# An antibody Fv against a STAS/SEC14 domain protein

The target is a STAS/SEC14 domain-containing protein from Myxococcota.

Target sequence: MFRGVSNSELGLAVGVFSGDSNTDADYARYVEWLSDLLARHRHLARPVLVQIVERGNPVPNARWRIRIAEAARAVPSDALFVLVSDSALVRGTARAIGWLAPRAYEMRVCADIEEGLSVVEAWRGVALPELRELHDRACGRVGQAL

Starting Fv, with heavy (HC) and light (LC) chains each numbered sequentially: VH: DVQLQESGPSLVKPSQTLSLTCSVTGDSITRQYWSWIRKFPGNRLEYMGYVSSKGITFYNPSLKSRISITRDTSKNQYYLDLNSVTTEDTATYYCANDAGRYWGQGTLVTVSA VL: DIVLTQSPATLSVTPGNSVSLSCRASQSVSKALHWYQQKSHESPRLLIKYASRRMSGIPSRFRGRGRGTRFRLSINSVETEDFGMYFCQQGLVRPLTFGGGTKLEIK

In silico complex, binder last:
């Protein structure tokens, strides 16, 4: 399952793949979300995308990797992309072939969410509590807690 | 402890290329984004551009055909070249990390015949 | 390009008094407005990022607020070391731009 959220005021976005599998509809939602995000954020300076692949969620197959790469052509060269996964396979695949190839932008691969958030805060040079808020929204916890 | 120092000529003739060096100590230039900013007489600041941790550049569109930012990772230095200068390019030039925390002391460059 | 208009251009104050400096953007910059101090013969010093987030080592008498197009930097009980130029900068959209500055001087 895929859920993505953004904070256009700060140029931040968080996407989460969860569960043990993804349907074609989940990947189609991700590609649509990514395309819309990049269009809405095209003028933003130094935008950030944090992509989380939760435990058990697979690497996209070749067909969907091609469609993701096509959507990612709009990623600007001043962007930061952070991939977060506790799976050595997911991290290794991302390093070897890239998640959003081609790569004119900065890419970081992290083992856990706290490391990923710290990378973004160091890159922006300031604490960003909005990152945790976005992560909570992407996981669906904010709407459920009410 | 990151420190930046600008170096280069203080006087450049019109139509020539203004060339400056920023020497960085305390961190590798491959770990951050590095910028050039200038301050004109009258205290107007202009963001000129940057070079990324991977060597990718962005330039202010007002300067796009005249500006070049490059780097030498073995010397831990990055550079500004500004072509075809006029007296309107007279300014104090600063190197800085792009997040804005670390700045050089600035170097005044006068463009005069 | 986003134009940042700072006012007043010059602000004279007796040490111990409090001041407020304004920065107005020609279009919304959301929270991506940063404040720098520059004293004579020094490089700019980053005080505040994202409207209100004070950098490490900056005294608590410096406080920022604002969102969208209107921003303020407040200095409670101005000290003699605070005199100099103050610049706002927007970091939301390319190209990044600076305000024209406010000079804070002794009365």
């Amino acid at each position: 399952m895929f859920r993505g959220v953004s904070n256009s005021e700060l140029g931040l976005a968080v996407g989460v793949f969860s569960g043990d599998s993804n349907t074609d509809a989940d990947y189609a939602r991700y590609v649509e979300w990514l395309s819309d995000l990049l269009a809405r954020h095209r003028h933003l300076a130094r935008p950030v995308l944090v992509q989380i692949v939760e435990r058990g969620n697979p690497v996209p197959n070749a067909r969907w990797r091609i469609r993701i790469a096509e959507a990612a052509r709009a990623v600007p060269s001043d962007a930061l992309f952070v991939l977060v996964s506790d799976s050595a396979l997911v991290r290794g695949t991302a390093r070897a072939i890239g998640w959003l190839a081609p790569r004119a932008y900065e890419m970081r691969v992290c083992a856990d969410i706290e490391e990923g958030l710290s990378v973004v805060e160091a890159w922006r040079g300031v604490a960003l509590p909005e990152l945790r808020e976005l992560h909570d929204r992407a996981c669906g916890r904010v709407g459920q807690a009410l | 402890d990151v420190q930046l120092q600008e170096s280069g000529p203080s006087l450049v003739k019109p139509s020539q290329t203004l060339s400056l060096t920023c020497s960085v100590t305390g961190d590798s230039i491959t770990r951050q984004y590095w910028s050039w900013i200038r301050k004109f007489p009258g205290n107007r600041l202009e963001y000129m551009g940057y070079v990324s941790s991977k060597g990718i550049t962005f330039y202010n569109p007002s300067l796009k055909s005249r500006i070049s930012i490059t780097r030498d990772t073995s010397k831990n230095q990055y550079y500004l070249d500004l072509n075809s200068v006029t007296t309107e390019d007279t300014a104090t030039y600063y190197c800085a990390n792009d997040a804005g925390r670390y700045w050089g002391q600035g170097t005044l460059v006068t463009v005069s015949a | 390009d986003i134009v940042l208009t700072q006012s007043p251009a010059t602000l004279s104050v007796t040490p111990g008094n409090s001041v407020s400096l304004s920065c107005r953007a020609s279009q919304s910059v959301s929270k991506a407005l940063h404040w720098y101090q520059q004293k004579s013969h020094e490089s700019p010093r980053l005080l505040i990022k994202y409207a209100s987030r004070r950098m490490s080592g900056i005294p608590s008498r410096f406080r920022g607020r604002g969102r969208g197009t209107r921003f303020r930097l407040s200095i409670n009980s101005v000290e003699t070391e605070d005199f100099g130029m103050y610049f706002c900068q927007q970091g939301l959209v390319r190209p990044l731009t600076f305000g024209g500055g406010t000079k804070l001087e002794i009365k």

All structures here are models, and every binding outcome is a prediction drawn from them, not a measurement.

## The G125–E130 stretch

HC R101H is predicted to improve binding. In CDR-H3, the arginine has no stable partner, whereas histidine rests against the target's G125 and hydrogen-bonds to its backbone. (Residues without HC or LC are the target's.) HC Y33 also gains a hydrogen bond to W123. A compact ring probably suits the exposed backbone of a glycine, and this mutant becomes the best design so far.

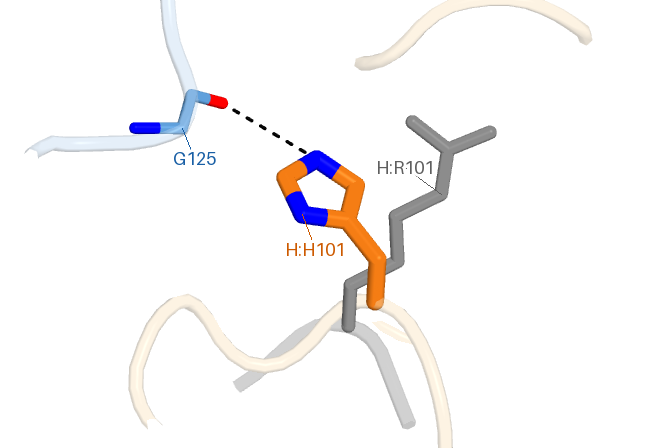
HC R101H beside G125, with the old side chain in gray, the new one in orange and target residues in blue. In every panel, a dashed line is a polar contact in that particular model; the text goes by what most predictions agree on, which may be fewer bonds.

LC R53M + V93W ranks lower and is set aside. In CDR-L2, LC R53 lies against V126, hydrogen-bonds to the A127 backbone and forms a salt bridge with E130; methionine offers only packing. The tryptophan in CDR-L3 adds contact with H43 and L44, while HC H101 loses its backbone bond. The missing polar contacts may outweigh the added packing.

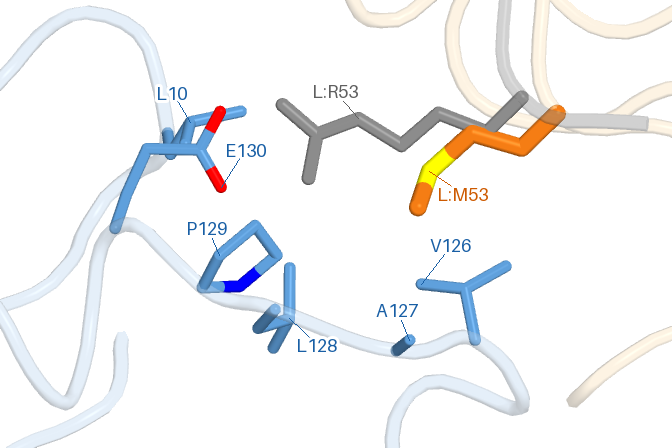
LC R53M with V126, A127 and E130.

## Around R46, E106 and the H43–A45 loop

HC Y33D leaves predicted binding about the same and is not kept. The CDR-H1 tyrosine packs against E106 and W123. Aspartate gives that up but still hydrogen-bonds to W123 and pairs with R46, which loses its bond to HC Y47. The gains and losses seem to cancel.

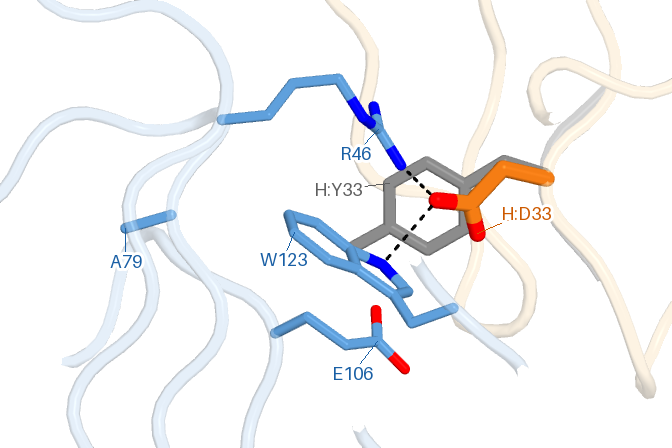
HC Y33D with R46, E106 and W123.

LC L92M also ranks about level, so leucine stays. Both residues touch L44 and make the same main-chain hydrogen bond with A45, an interaction that needs no particular side chain.

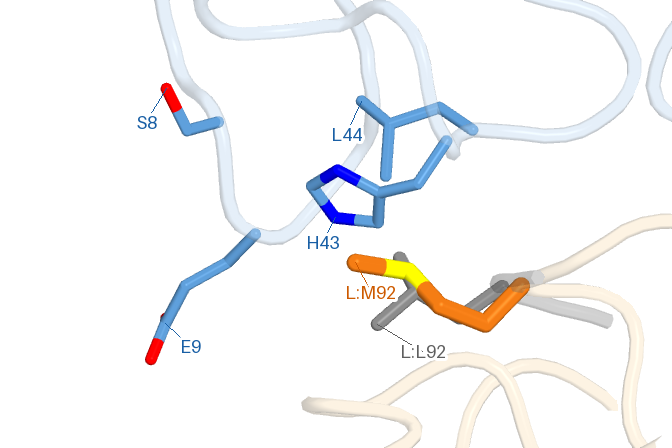
LC L92M near E9, H43 and L44.

HC K54R + D98E is expected to be a weaker binder and is dropped. The CDR-H2 arginine trades lysine's contact with E106 for backbone bonds to R103 and A104. The CDR-H3 glutamate retains the salt bridge to R46, but HC Y33 shifts toward R46 and D78, losing its bond to W123, and HC Y47 releases R46. The longer acid may disturb this cluster, though the pair cannot establish that.

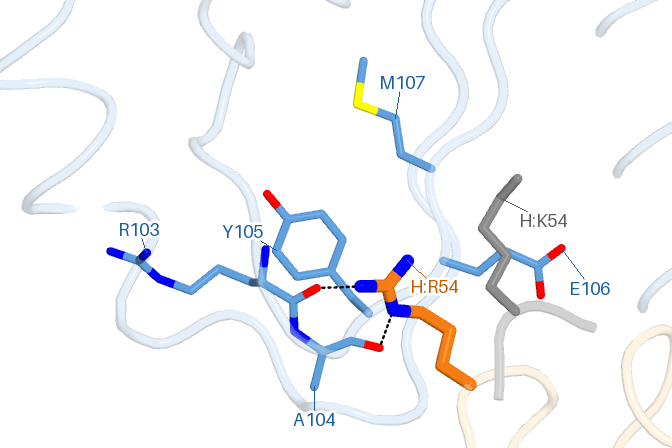
HC K54R with R103, A104 and E106.

## The D78 region and the light-chain contacts

LC R94K is predicted to bind worse. This CDR-L3 arginine hydrogen-bonds to the backbone of R42 and L44, packs against A45, P76 and D78, and forms a salt bridge with D78. Lysine keeps the bridge and adds a main-chain bond to H43, but loses the R42, L44 and P76 contacts. Charge alone appears insufficient without the broad guanidinium group, so arginine stays.

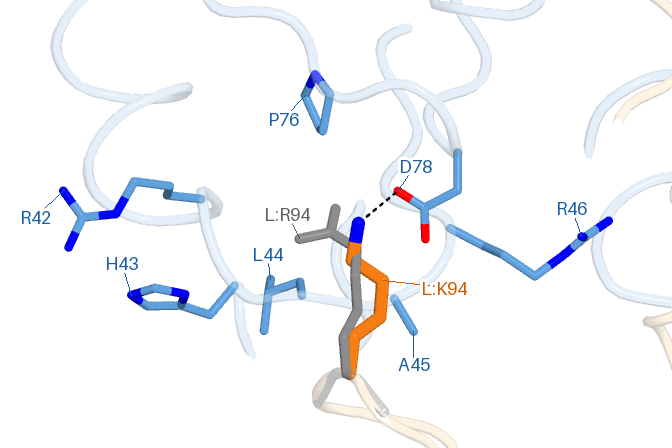
LC R94K with R42, L44, P76 and D78.

LC S30G + K49Y ranks far lower and is discarded. Glycine in CDR-L1 nearly lets go of E9. At framework position 49, tyrosine still meets V126 but lacks lysine's hydrogen bond to the R124 backbone. Heavy-chain contacts with R46 also rearrange, and either substitution could be responsible.

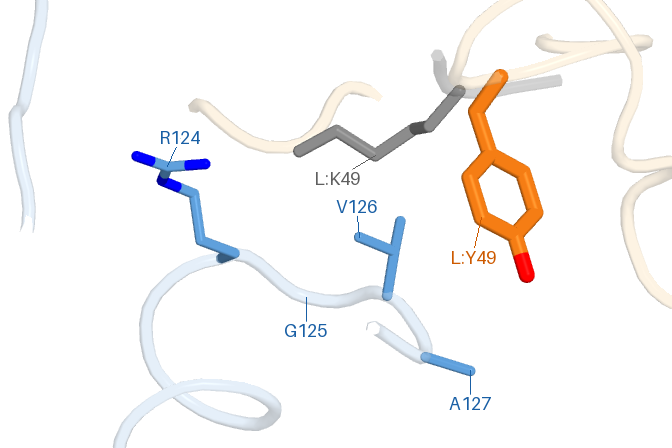
LC K49Y with R124, G125 and V126.

LC R94H is predicted to impair binding and is not adopted. Histidine touches A45 and hydrogen-bonds to D78, but loses the salt bridge and the bonds to R42 and L44. As with lysine, HC Y33 and HC Y50 turn toward S77, suggesting that arginine helps position both chains.

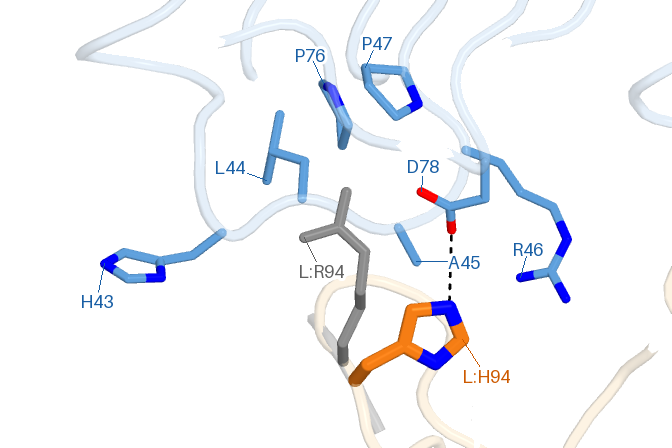
LC R94H with L44, A45 and D78.

LC K31Y + R53N is expected to be a much weaker binder and is dropped. Tyrosine in CDR-L1 reaches L10, where lysine only grazed E9. Asparagine keeps V126 but, short and neutral, loses A127 and E130. Heavy-chain contacts with R46 and W123 go too. Losing the arginine is again a plausible cost.

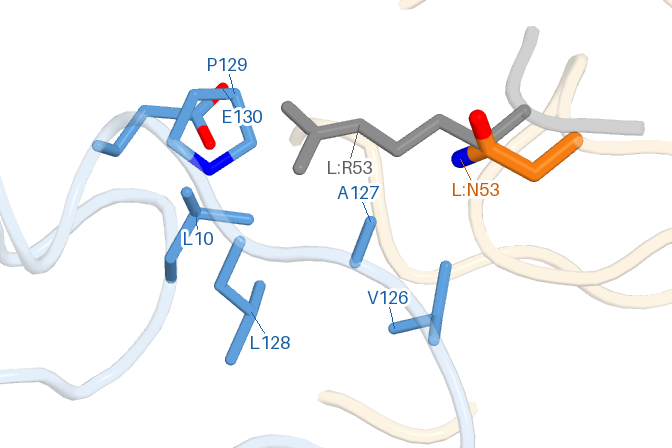
LC R53N with V126, A127 and E130.

HC S53D + LC Y50F is predicted to bind far worse and is rejected. Beforehand, HC S53 hydrogen-bonds to E106, while LC Y50 sits against L10 and V126 and hydrogen-bonds to R124. The mutant cannot be placed reliably, so its contacts are unknown. An acid beside E106 and the loss of the tyrosine hydroxyl could each hurt.

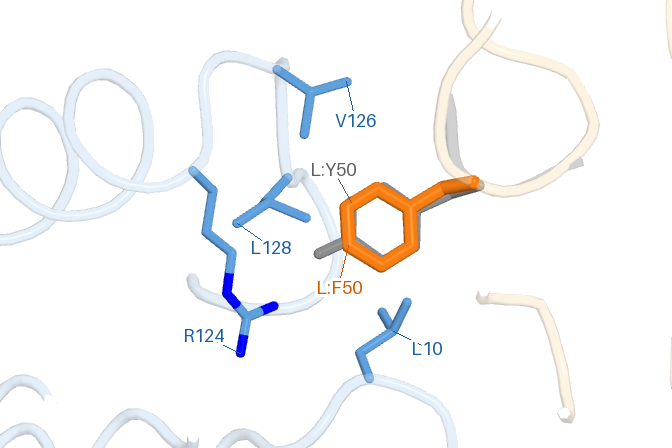
LC Y50F with L10, R124 and V126.

## CDR-L3 along H43–A45

LC V93P ranks far lower, so valine stays. Both residues only skim H43 and A45, and local contacts do not explain the drop. Proline restricts the backbone and removes its NH, which might strain the loop between LC L92 and LC R94. HC Y47 and HC Y50 also lose R46.

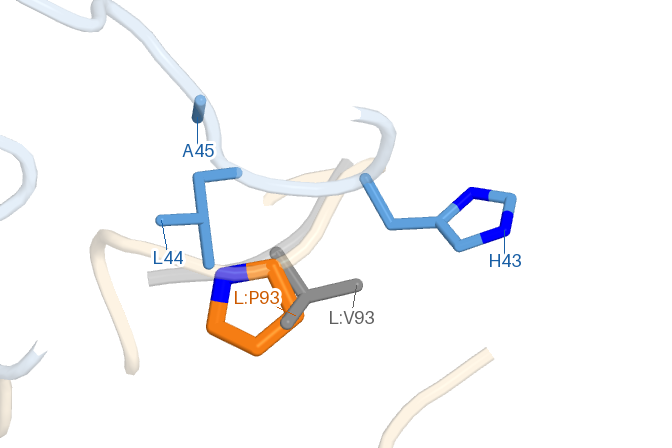
LC V93P with H43, L44 and A45.

HC Y33H + LC L92Q makes little difference to predicted binding and is not kept. Histidine still packs against W123, without tyrosine's hydrogen bond or E106 contact. Glutamine preserves the L44 contact and the main-chain bond to A45. Both positions appear tolerant, even with a few neighboring contacts lost.

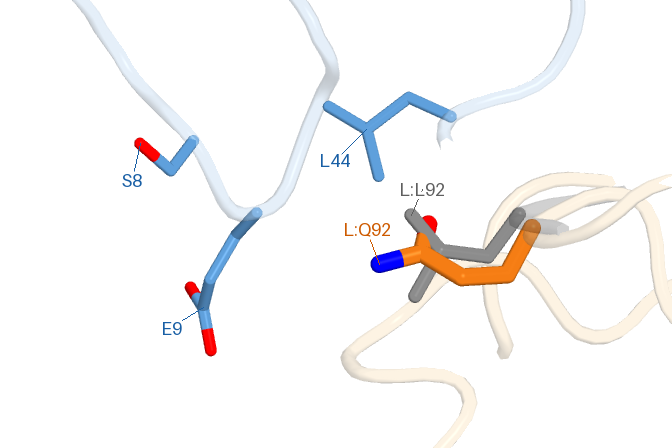
LC L92Q with S8, E9 and L44.

LC L92F + V93Y is predicted to bind better. Phenylalanine keeps leucine's contacts and extends to E9, while tyrosine lies against H43 and L44, filling space that valine left open. LC S30 gains a backbone bond to E9, HC K54 bonds to E106 through its main chain, and HC F58 meets D78. Broader aromatic coverage probably helps, although neither ring can be credited alone and tryptophan made similar contacts in a lower-ranked pair. This is now the best design so far.

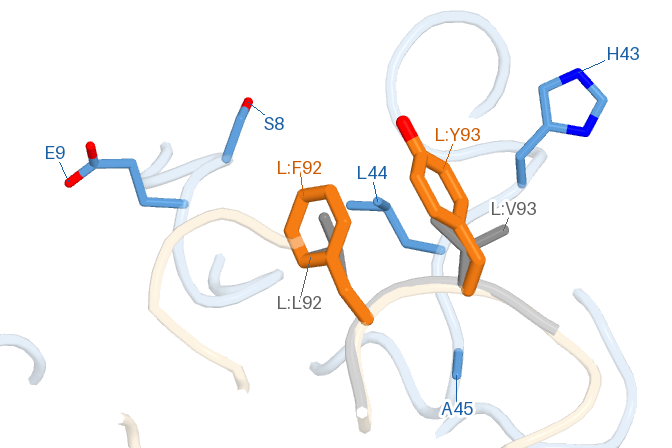
LC L92F + V93Y with E9, H43, L44 and A45.

## The W123–E130 flank and the E106–D78 face

HC A99S + LC R53H is predicted to impair binding and is set aside. The CDR-H3 alanine only brushes A122–G125, and serine only W123. Histidine retains V126 but loses A127 and E130, as asparagine did. That recurring loss points to the arginine, though it is never replaced alone.

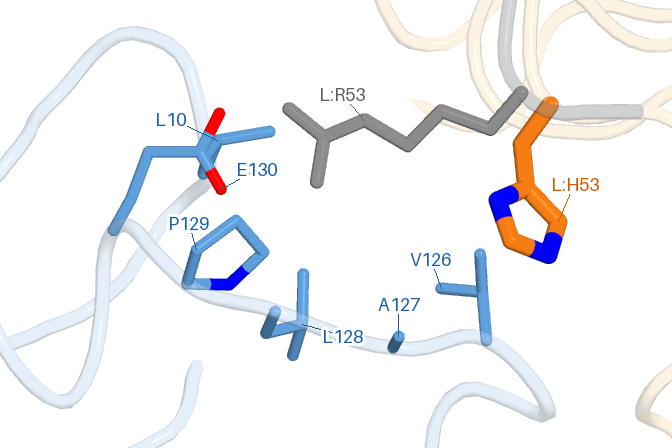
LC R53H with V126, A127 and E130.

HC K54R by itself ranks about the same, and lysine stays. Arginine still lies against E106, without the main-chain hydrogen bond. This casts suspicion on HC D98E in the earlier pair, although the background and the arginine's contacts differ here.

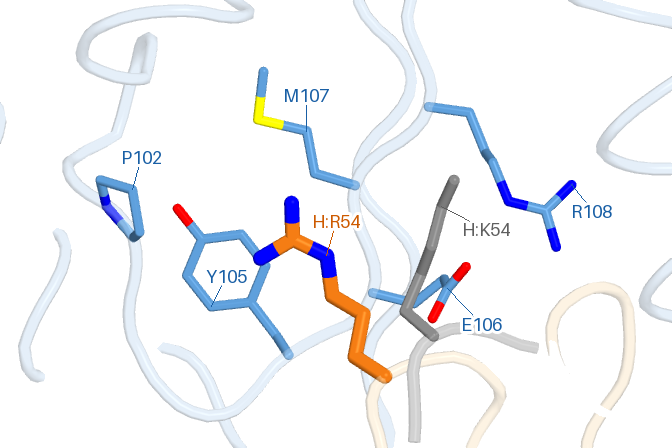
HC K54R with Y105, E106 and M107.

LC G91V + R94W is expected to be a far weaker binder and is discarded. No trustworthy pose emerges. Tryptophan cannot supply arginine's salt bridge to D78, and branched valine may crowd the loop where glycine just skirts A45, but neither explanation can be checked.

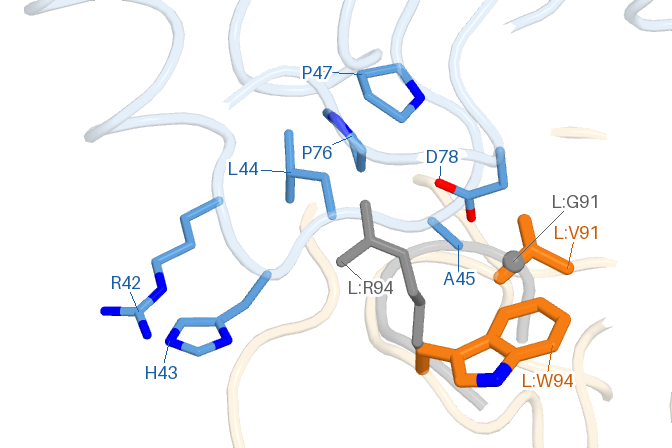
LC R94W + G91V with R42, A45, P76 and D78.

HC F58V + LC G91S ranks higher and is carried forward. In CDR-H2, valine touches both S77 and D78, where phenylalanine met only D78. Serine, like glycine, hardly contacts A45. LC Y50 gains packing against R124, while HC S53 loses its bond to E106 and LC Y93 leaves L44. The smaller valine may let the loop settle closer, but serine could contribute indirectly.

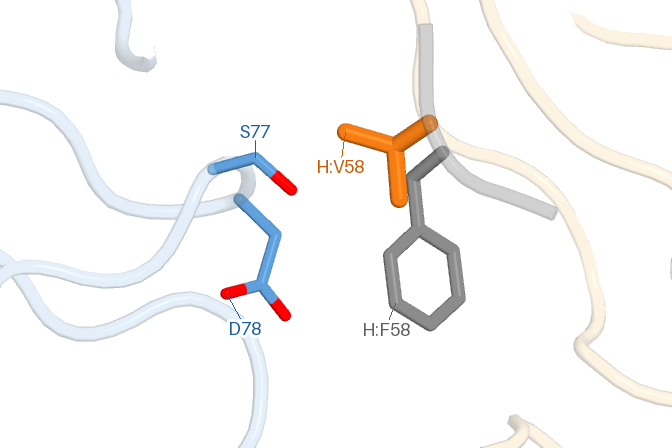
HC F58V with S77 and D78.

## What the target wants

The best design overall combines HC F58V + R101H with LC G91S + L92F + V93Y. It is predicted to bind far better than the starting Fv, and its interface is modeled with confidence.

Final sequence: VH: DVQLQESGPSLVKPSQTLSLTCSVTGDSITRQYWSWIRKFPGNRLEYMGYVSSKGITVYNPSLKSRISITRDTSKNQYYLDLNSVTTEDTATYYCANDAGHYWGQGTLVTVSA VL: DIVLTQSPATLSVTPGNSVSLSCRASQSVSKALHWYQQKSHESPRLLIKYASRRMSGIPSRFRGRGRGTRFRLSINSVETEDFGMYFCQQSFYRPLTFGGGTKLEIK

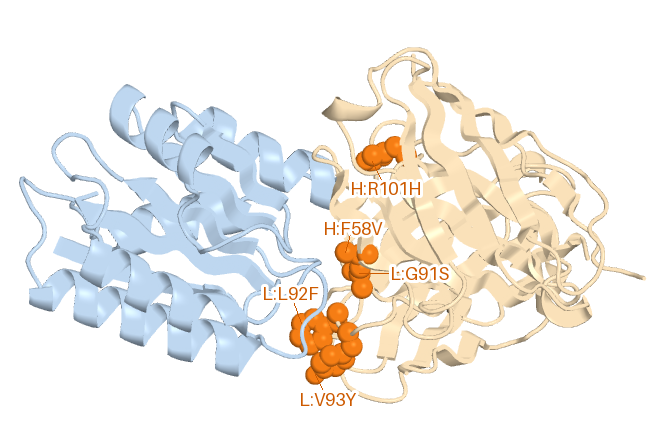
The final complex, with the target in pale blue, the binder in pale orange and the substituted side chains as orange spheres.

The predictions favor long, basic side chains that reach both an acid and exposed target backbone. LC R94, linking D78 to R42 and L44, is the clearest case. LC R53, linking E130 to A127, is supported only by paired substitutions. Along R124–V126, they favor histidine at HC 101, together with the hydrogen bonds and packing of LC K49 and LC Y50.

Around E9 and H43–A45, the preferred combination is aromatic rings at LC 92 and 93, with a small residue at LC 91 and valine at HC 58 against S77 and D78. R46 is held by HC D98, HC Y47 and HC Y50, while LC R67 pairs with E9. HC 33 and HC 54 accept the alternatives tried singly.

The predictions argue against proline at LC 93 and against replacing LC R94, even with lysine. Less certainly, they disfavor an acid at HC 53 facing E106, a longer acid at HC 98, and giving up the polar contacts of LC 49, 50 or 53.